# Designing a nanobody against the Sigma70_r4_2 domain

The target was the RNA polymerase Sigma70_r4_2 domain from Tuwongella immobilis.

Target sequence: MEESEWARLLKPLTPHQRKILSLRYRIGLSEKEVAIMLGLSESTIGTTCAHCIRELRSLFSHTNTRLAAAS

Starting nanobody, numbered sequentially along the chain: QVQLQESGGGLVQAGESLRLSCAASGGPVFLWVMGWFRQAPGKEREFVASIDWIDGSTYAMDFVKGRFTISRDNSKNTLYLQMNSLKPEDTAVYYCAADRGGRGSTRPEDYDYWGQGTQVTVSS

In silico complex, binder last:
């Protein structure tokens, strides 16, 4: 996927969330590796990723709601 | 533009195997649930199996469990269906499909992108 399309896909997310997802899914680092790199817990990385994935998926669902509930 | 391209269909004898492939491009495949559907002549399109691209979890209908295996290759954005112990009743057009919402539904109307289909014919 082109960098510009990646950026567009993640536009609904905060800059912090975009950095975490990019490291996880564009670069391909593990949760542990991202946690070490950013000085966060693995649990925080995992929770952030799960929330972001749910948010992005909901934007494309046929039953999509615009309200992004906290995970 | 999102494209799904199936390949690997053909004519085989009962008991033989086929492996279907579906190459996906033009979208954020890593977010999707992808699946296989089939449509026999005169019948409605029916769900076969699906895989969540992120965690690799799979779900398959009971009529194919133990015979068909869905899998993916992340490096190629390619979905596979390994079909073993084929029966004449498996004769159908097989479709690759993608659900952008990642719901893992078994209903065709919940899938956003479709391939053109590949014919599988199993003779007895």
């Amino acid at each position: 996927m082109e960098e510009s399309e990646w950026a567009r896909l993640l536009k609904p997310l905060t800059p912090h969330q975009r950095k975490i997802l990019s490291l996880r899914y564009r670069i391909g680092l593990s949760e542990k590796e991202v946690a070490i790199m950013l000085g966060l817990s693995e649990s925080t990385i995992g929770t952030t990723c799960a929330h972001c994935i749910r948010e992005l998926r909901s934007l494309f669902s046929h039953t999509n709601t615009r309200l992004a509930a906290a995970s | 533009q999102v494209q799904l391209q199936e390949s690997g269909g053909g004519l085989v004898q009962a008991g033989e195997s086929l492996r279907l492939s579906c190459a996906a491009s033009g979208g954020p495949v890593f977010l999707w649930v992808m699946g296989w559907f089939r449509q026999a002549p005169g019948k409605e399109r029916e769900f076969v199996a699906s895989i969540d691209w992120i965690d690799g979890s799979t779900y398959a209908m009971d009529f194919v469990k133990g015979r068909f295996t869905i899998s993916r290759d992340n490096s190629k954005n390619t979905l596979y269906l390994q079909m073993n112990s084929l029966k004449p009743e498996d004769t159908a057009v097989y479709y690759c499909a993608a659900d952008r919402g990642g719901r893992g539904s078994t209903r065709p109307e919940d899938y956003d992108y479709w391939g053109q289909g590949t014919q599988v014919t199993v003779s007895s």

All structures and binding outcomes described here were computed, and none rests on a measurement.

## The CDR3 and CDR1 loops

Trial 1 changed the binder's R to T at position 103, in CDR3, and predicted binding stayed about the same. R103 had only grazed target residues S61, H62 and T63, and T103 made no lasting contact. The long, charged side chain therefore seemed to contribute little. The starting design remained the running best.

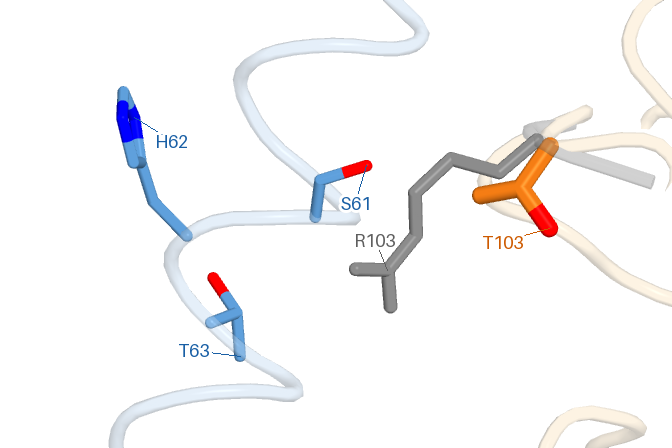
R to T at position 103 beside target S61, H62 and T63, with the old side chain in gray, the new one in orange and target residues in blue. Throughout, dashed lines are the polar contacts of just the one model drawn; some don't hold up in repeat predictions, and the text doesn't count them.

In trial 2, W to G at position 32 of CDR1 came out behind in the prediction. W32 had made only slight contact with target R57, yet without it the binder could not be placed with confidence. So small a contact hardly explained the loss. The large ring may have supported the loop, whereas glycine would have left it more flexible.

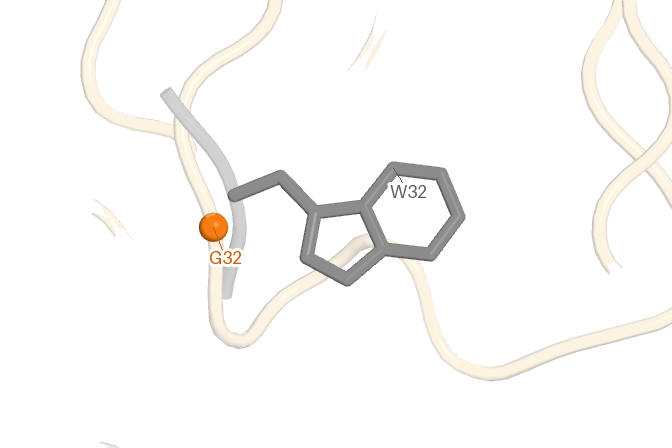
W to G at position 32, with no target residue near enough to be drawn.

Trial 3 changed F to W at position 30, also in CDR1, and the design was about as likely to bind, by the model. F30 had rested against target W6, L9 and Y25, a hydrophobic group well suited to an aromatic ring. A larger ring may have been tolerable there, but the variant's pose was uncertain, so its contacts could not confirm this. F30 was kept.

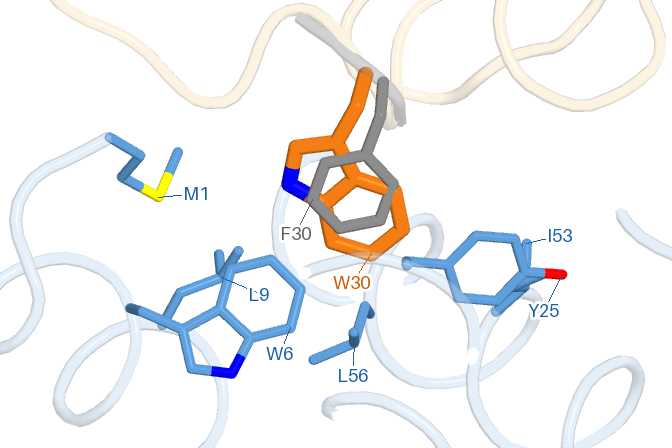
F to W at position 30, with target M1, W6, L9, Y25, I53 and L56.

Trial 4, G to D at position 102 of CDR3, weakened predicted binding. G102 had lain just within reach of target R57. An aspartate could in principle pair with that arginine, but no reliable pose emerged. A nearby opposite charge was evidently not enough.

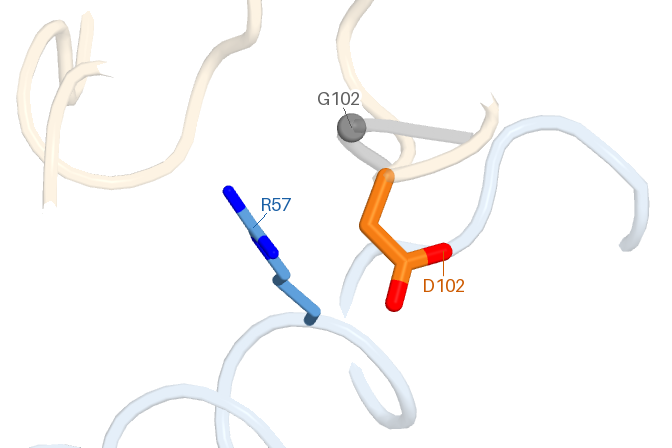
G to D at position 102, beside target R57.

Trial 5 changed G to S at position 102 and also fell behind the running best in the prediction. The glancing contact with target R57 gave way to an uncertain placement. Since serine is small and neutral, charge alone could not account for the losses at this position.

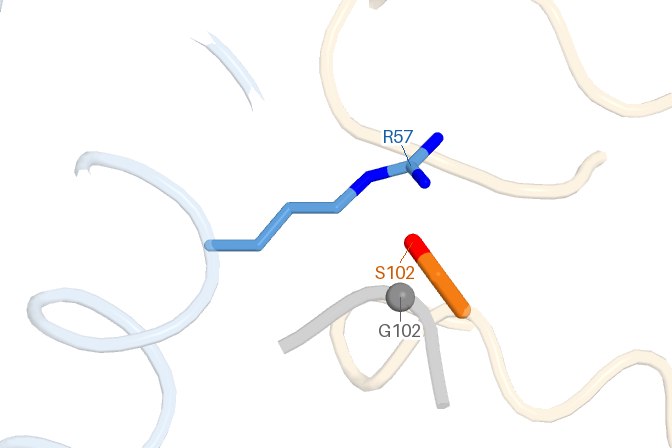
G to S at position 102, beside target R57.

With R to Y at position 100 of CDR3, trial 6 gave a design less likely to bind, by the model. R100 had lain against target F60. Tyrosine can stack with a phenylalanine ring, but the variant yielded no dependable pose in which to see such a pairing.

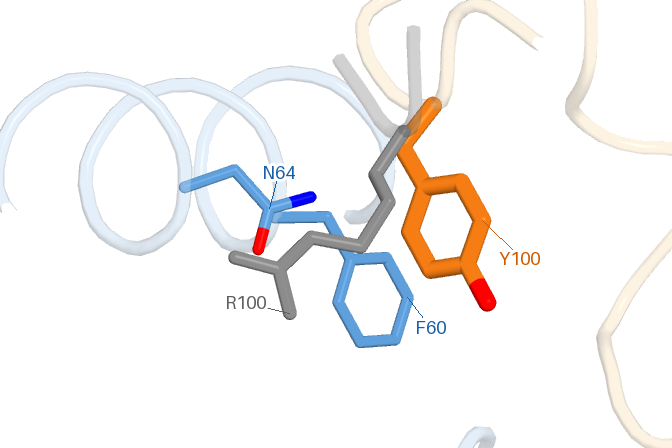
R to Y at position 100, with target F60 and N64.

Trial 7 changed G to A at position 27 of CDR1, and predicted binding was weaker. G27 had merely brushed target M1, and the alanine variant had no well-defined pose. The contacts left this result unexplained, although a glycine just before the binder's P28 may have helped the loop to turn.

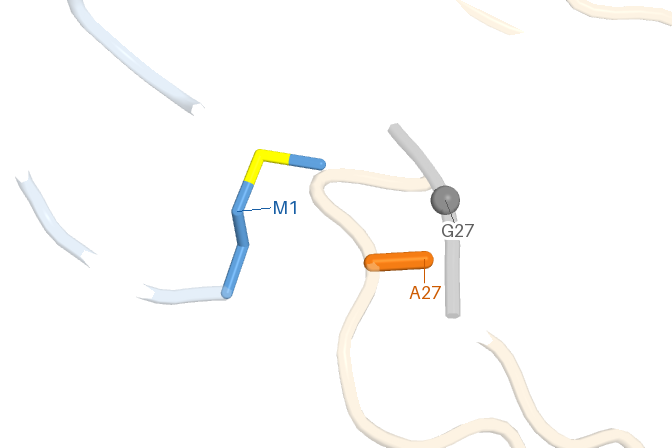
G to A at position 27, beside target M1.

In trial 8, G to N at position 102 came out behind in the prediction. Asparagine offered hydrogen-bonding groups where glycine had scarcely met target R57, but the binder's placement became uncertain. Asparagine can often stand in for glycine in a tight turn, yet it was no substitute here.

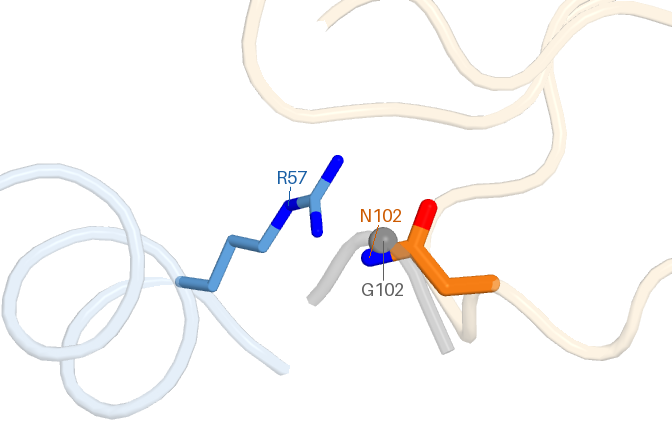
G to N at position 102, beside target R57.

Trial 9 changed G to F at position 102, making binding less likely by the model. An aromatic ring can lie against the charged end of an arginine, but no trustworthy pose showed it replacing glycine's faint contact with target R57. A hydrophobic side chain had thus lost ground, as the polar ones had.

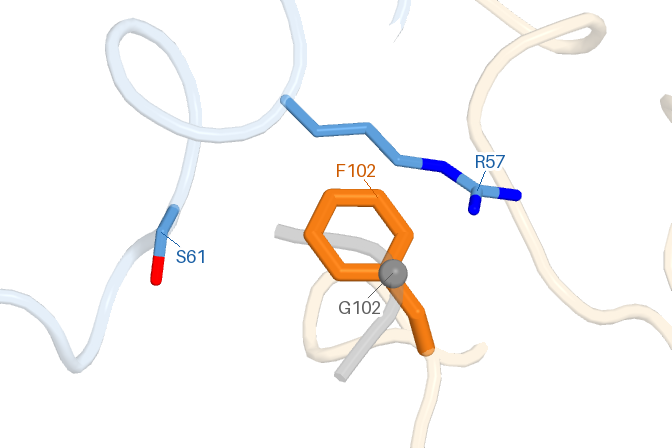
G to F at position 102, with target R57 and S61.

For trial 10, G to E at position 102, predicted binding was again weaker. Glutamate had more reach than aspartate toward target R57, but it too left the pose unresolved. Small, large, neutral and acidic replacements had all fallen behind, suggesting that the loop needed either glycine's backbone freedom or its lack of a side chain. The starting design was still the running best.

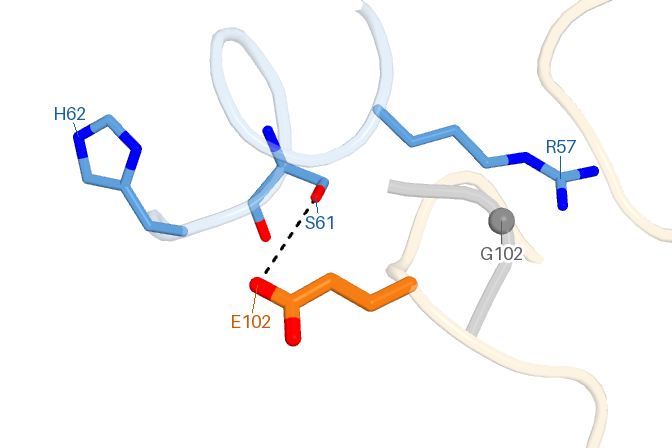
G to E at position 102, with target R57, S61 and H62.

## Around target F60 and S61

Trial 11 changed R to D at position 100 and came out ahead in the prediction. Whereas R100 had leaned on target F60, D100 sat against the target loop residue S61 and formed a hydrogen bond with it. CDR1 contacts shifted as well: binder L31 gained packing against target R57 and lost it against I53, while binder P28 lost its packing against target M1.

A short carboxylate is a good hydrogen-bond acceptor for serine, which may explain why aspartate helped where the bulky tyrosine had not. The rearranged CDR1 contacts could also have contributed. This design became the running best.

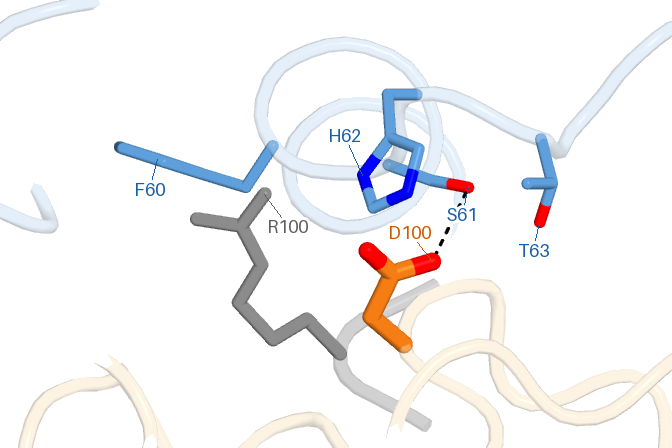
R to D at position 100, with target F60, S61, H62 and T63.

Trial 12 changed P to W at position 28 of CDR1, and predicted binding was much stronger. In the running best, P28 had only skimmed target L9 and F60. W28 packed against both, and also against target M1, E5 and R8.

The broad indole ring thus bridged the target's N-terminal region and the helical residue F60, far away in sequence. The gain probably came from covering nonpolar surface that proline could not reach, perhaps including the hydrocarbon portions of E5 and R8. W28 was carried forward together with D100.

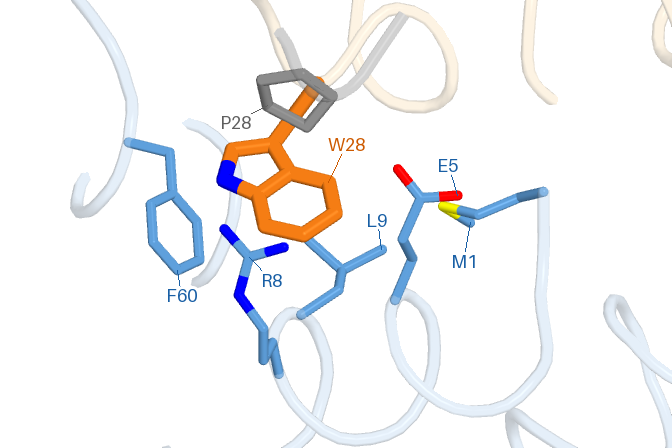
P to W at position 28, with target M1, E5, R8, L9 and F60.

In trial 13, L to S at position 31 of CDR1 came out far behind in the prediction. L31 had nestled among target L9, L56, R57 and F60, with a backbone hydrogen bond to R57. The serine variant could not be positioned reliably. Serine retained the backbone atoms for that bond, so the likelier cause was the loss of leucine's hydrophobic bulk.

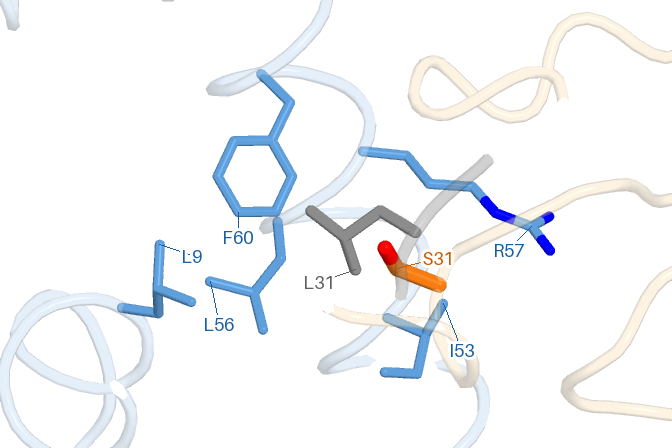
L to S at position 31, with target L9, I53, L56, R57 and F60.

Trial 14 changed D to L at position 100, leaving the design much less likely to bind, by the model. In the running best, D100 had contacted target S61 and hydrogen-bonded to the backbone of H62. L100 made only fleeting contact with target R57, F60 and N64. Leucine branches much as aspartate does, but its side chain cannot accept a hydrogen bond, which pointed to polar bonding as the value of D100. The aspartate stayed.

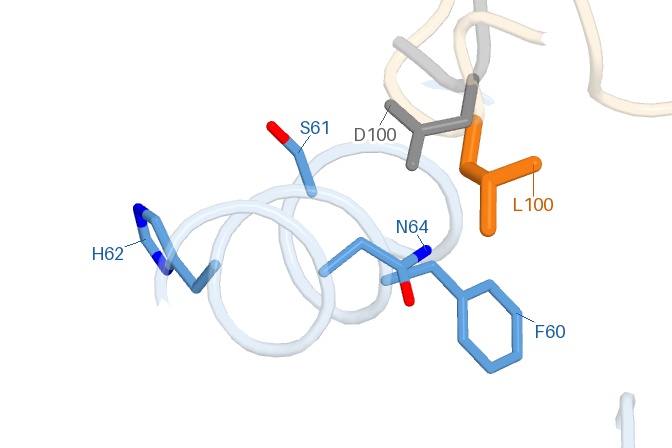
D to L at position 100, with target F60, S61, H62 and N64.

## The helical surface around target Y25, I53 and L56

Trial 15 changed I to V at position 54 of CDR2, and predicted binding was stronger. I54 had packed against target Y25 and I53, and V54 kept the same partners, so the contacts did not explain the gain. Valine, smaller by one carbon but still branched and hydrophobic, may have fitted more easily. V54 joined W28 and D100 in the running best.

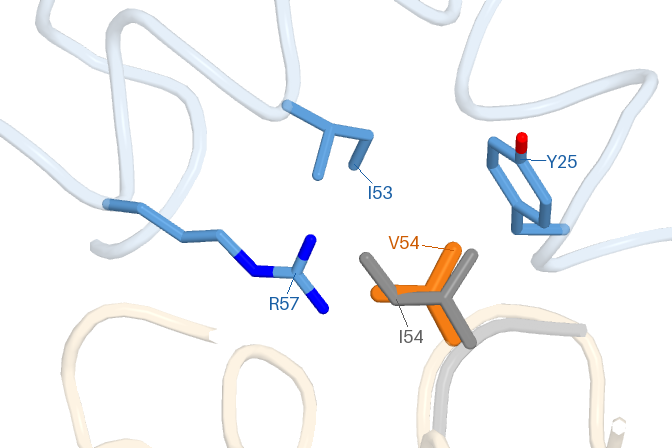
I to V at position 54, with target Y25, I53 and R57.

Trial 16, F to R at position 30, put the design far behind in the prediction. F30 had been seated against target W6, Y25 and I53, whereas R30 formed a salt bridge with target E2. That ion pair apparently could not repay the lost hydrophobic packing. Together with the neutral result for tryptophan in the starting design, this suggested a preference for an aromatic ring, and F30 was retained.

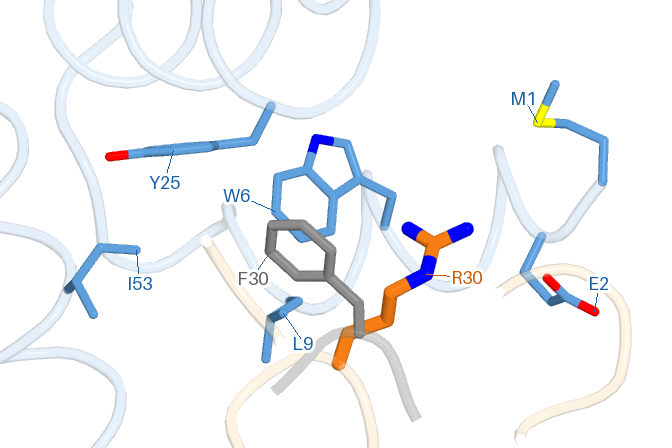
F to R at position 30, with target M1, E2, W6, L9, Y25 and I53.

In trial 17, L to W at position 31 made predicted binding much weaker. Leucine had fitted against target L9, L56, R57 and F60 while its backbone bonded to R57, but the tryptophan variant found no convincing pose. The ring was probably too large for the space. Since serine had also fared badly, the site seemed to select for both size and hydrophobicity. L31 was kept.

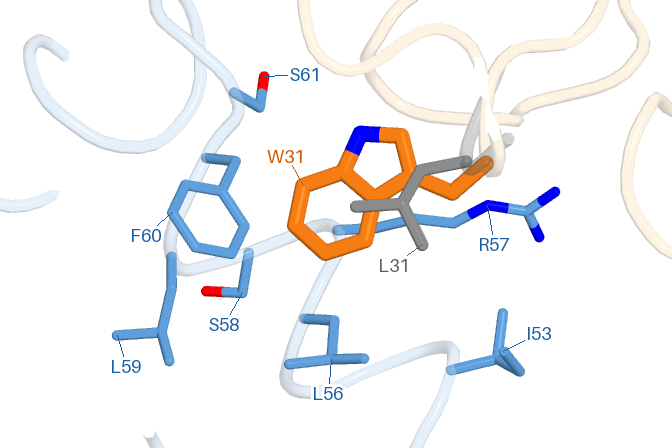
L to W at position 31, overlaid on the earlier design's pose, with target residues including I53, L56, R57 and F60.

Trial 18 changed V to D at position 54, and by the model the design was far less likely to bind. V54 had rested on target Y25 and I53, and with aspartate the binder's placement was in doubt. Holding a carboxylate against this largely nonpolar patch would presumably have cost it its surrounding water, and nearby target R57 did not appear to compensate. The change was not kept.

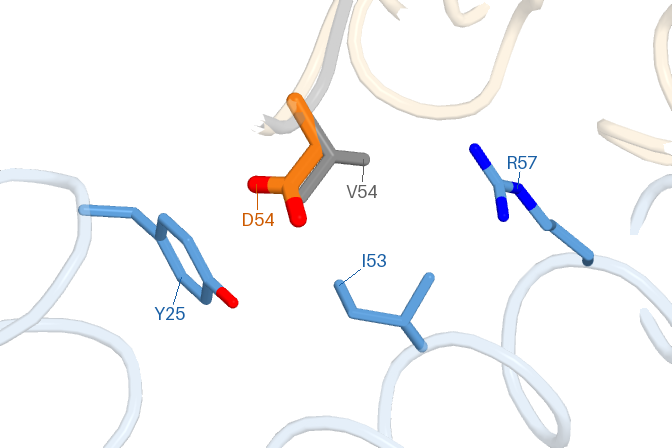
V to D at position 54, overlaid on the earlier design's pose, with target Y25, I53 and R57.

## The interface as a whole

The best design overall came from trial 15. It combined R to D at position 100, P to W at position 28 and I to V at position 54. Its predicted binding was much stronger than that of the starting design, and its interface was modelled with confidence.

Final sequence: QVQLQESGGGLVQAGESLRLSCAASGGWVFLWVMGWFRQAPGKEREFVASIDWVDGSTYAMDFVKGRFTISRDNSKNTLYLQMNSLKPEDTAVYYCAADDGGRGSTRPEDYDYWGQGTQVTVSS

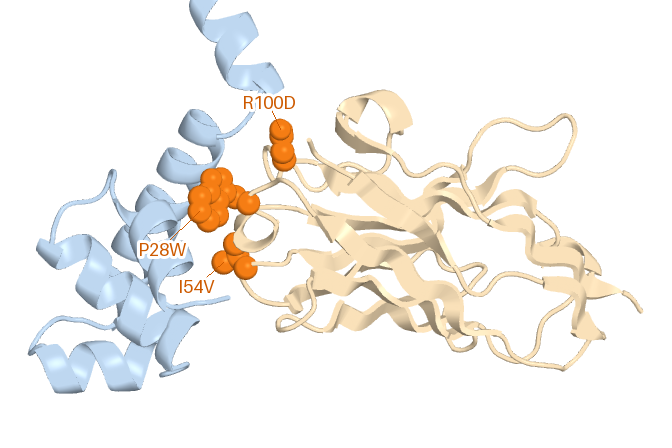
The whole final complex, with the target in pale blue, the binder in pale orange and the side chains that differ from the start as orange spheres.

The predictions favored a binder that covered the target's helical surface with hydrophobic side chains of suitable size. In CDR1, this meant a broad tryptophan at position 28 reaching from target M1 and L9 to F60, an aromatic ring at position 30 against target W6, Y25 and I53, and leucine at position 31 among target L9, L56, R57 and F60. In CDR2, it meant a compact valine at position 54 against target Y25 and I53.

Polar contacts completed the modelled interface. Aspartate was favored at binder position 100, where it hydrogen-bonded to target S61 and the backbone of H62. Binder D52 formed a salt bridge with target R57, and binder D112 and Y113 hydrogen-bonded to target T63 and H62, respectively, although no trial tested those binder positions.

The predictions disfavored arginine at binder position 30, aspartate at 54, a small polar or very bulky residue at 31, and tyrosine or leucine at 100. They also favored leaving G27, W32 and G102 alone: these residues had scarcely touched the target, yet every replacement tried weakened predicted binding.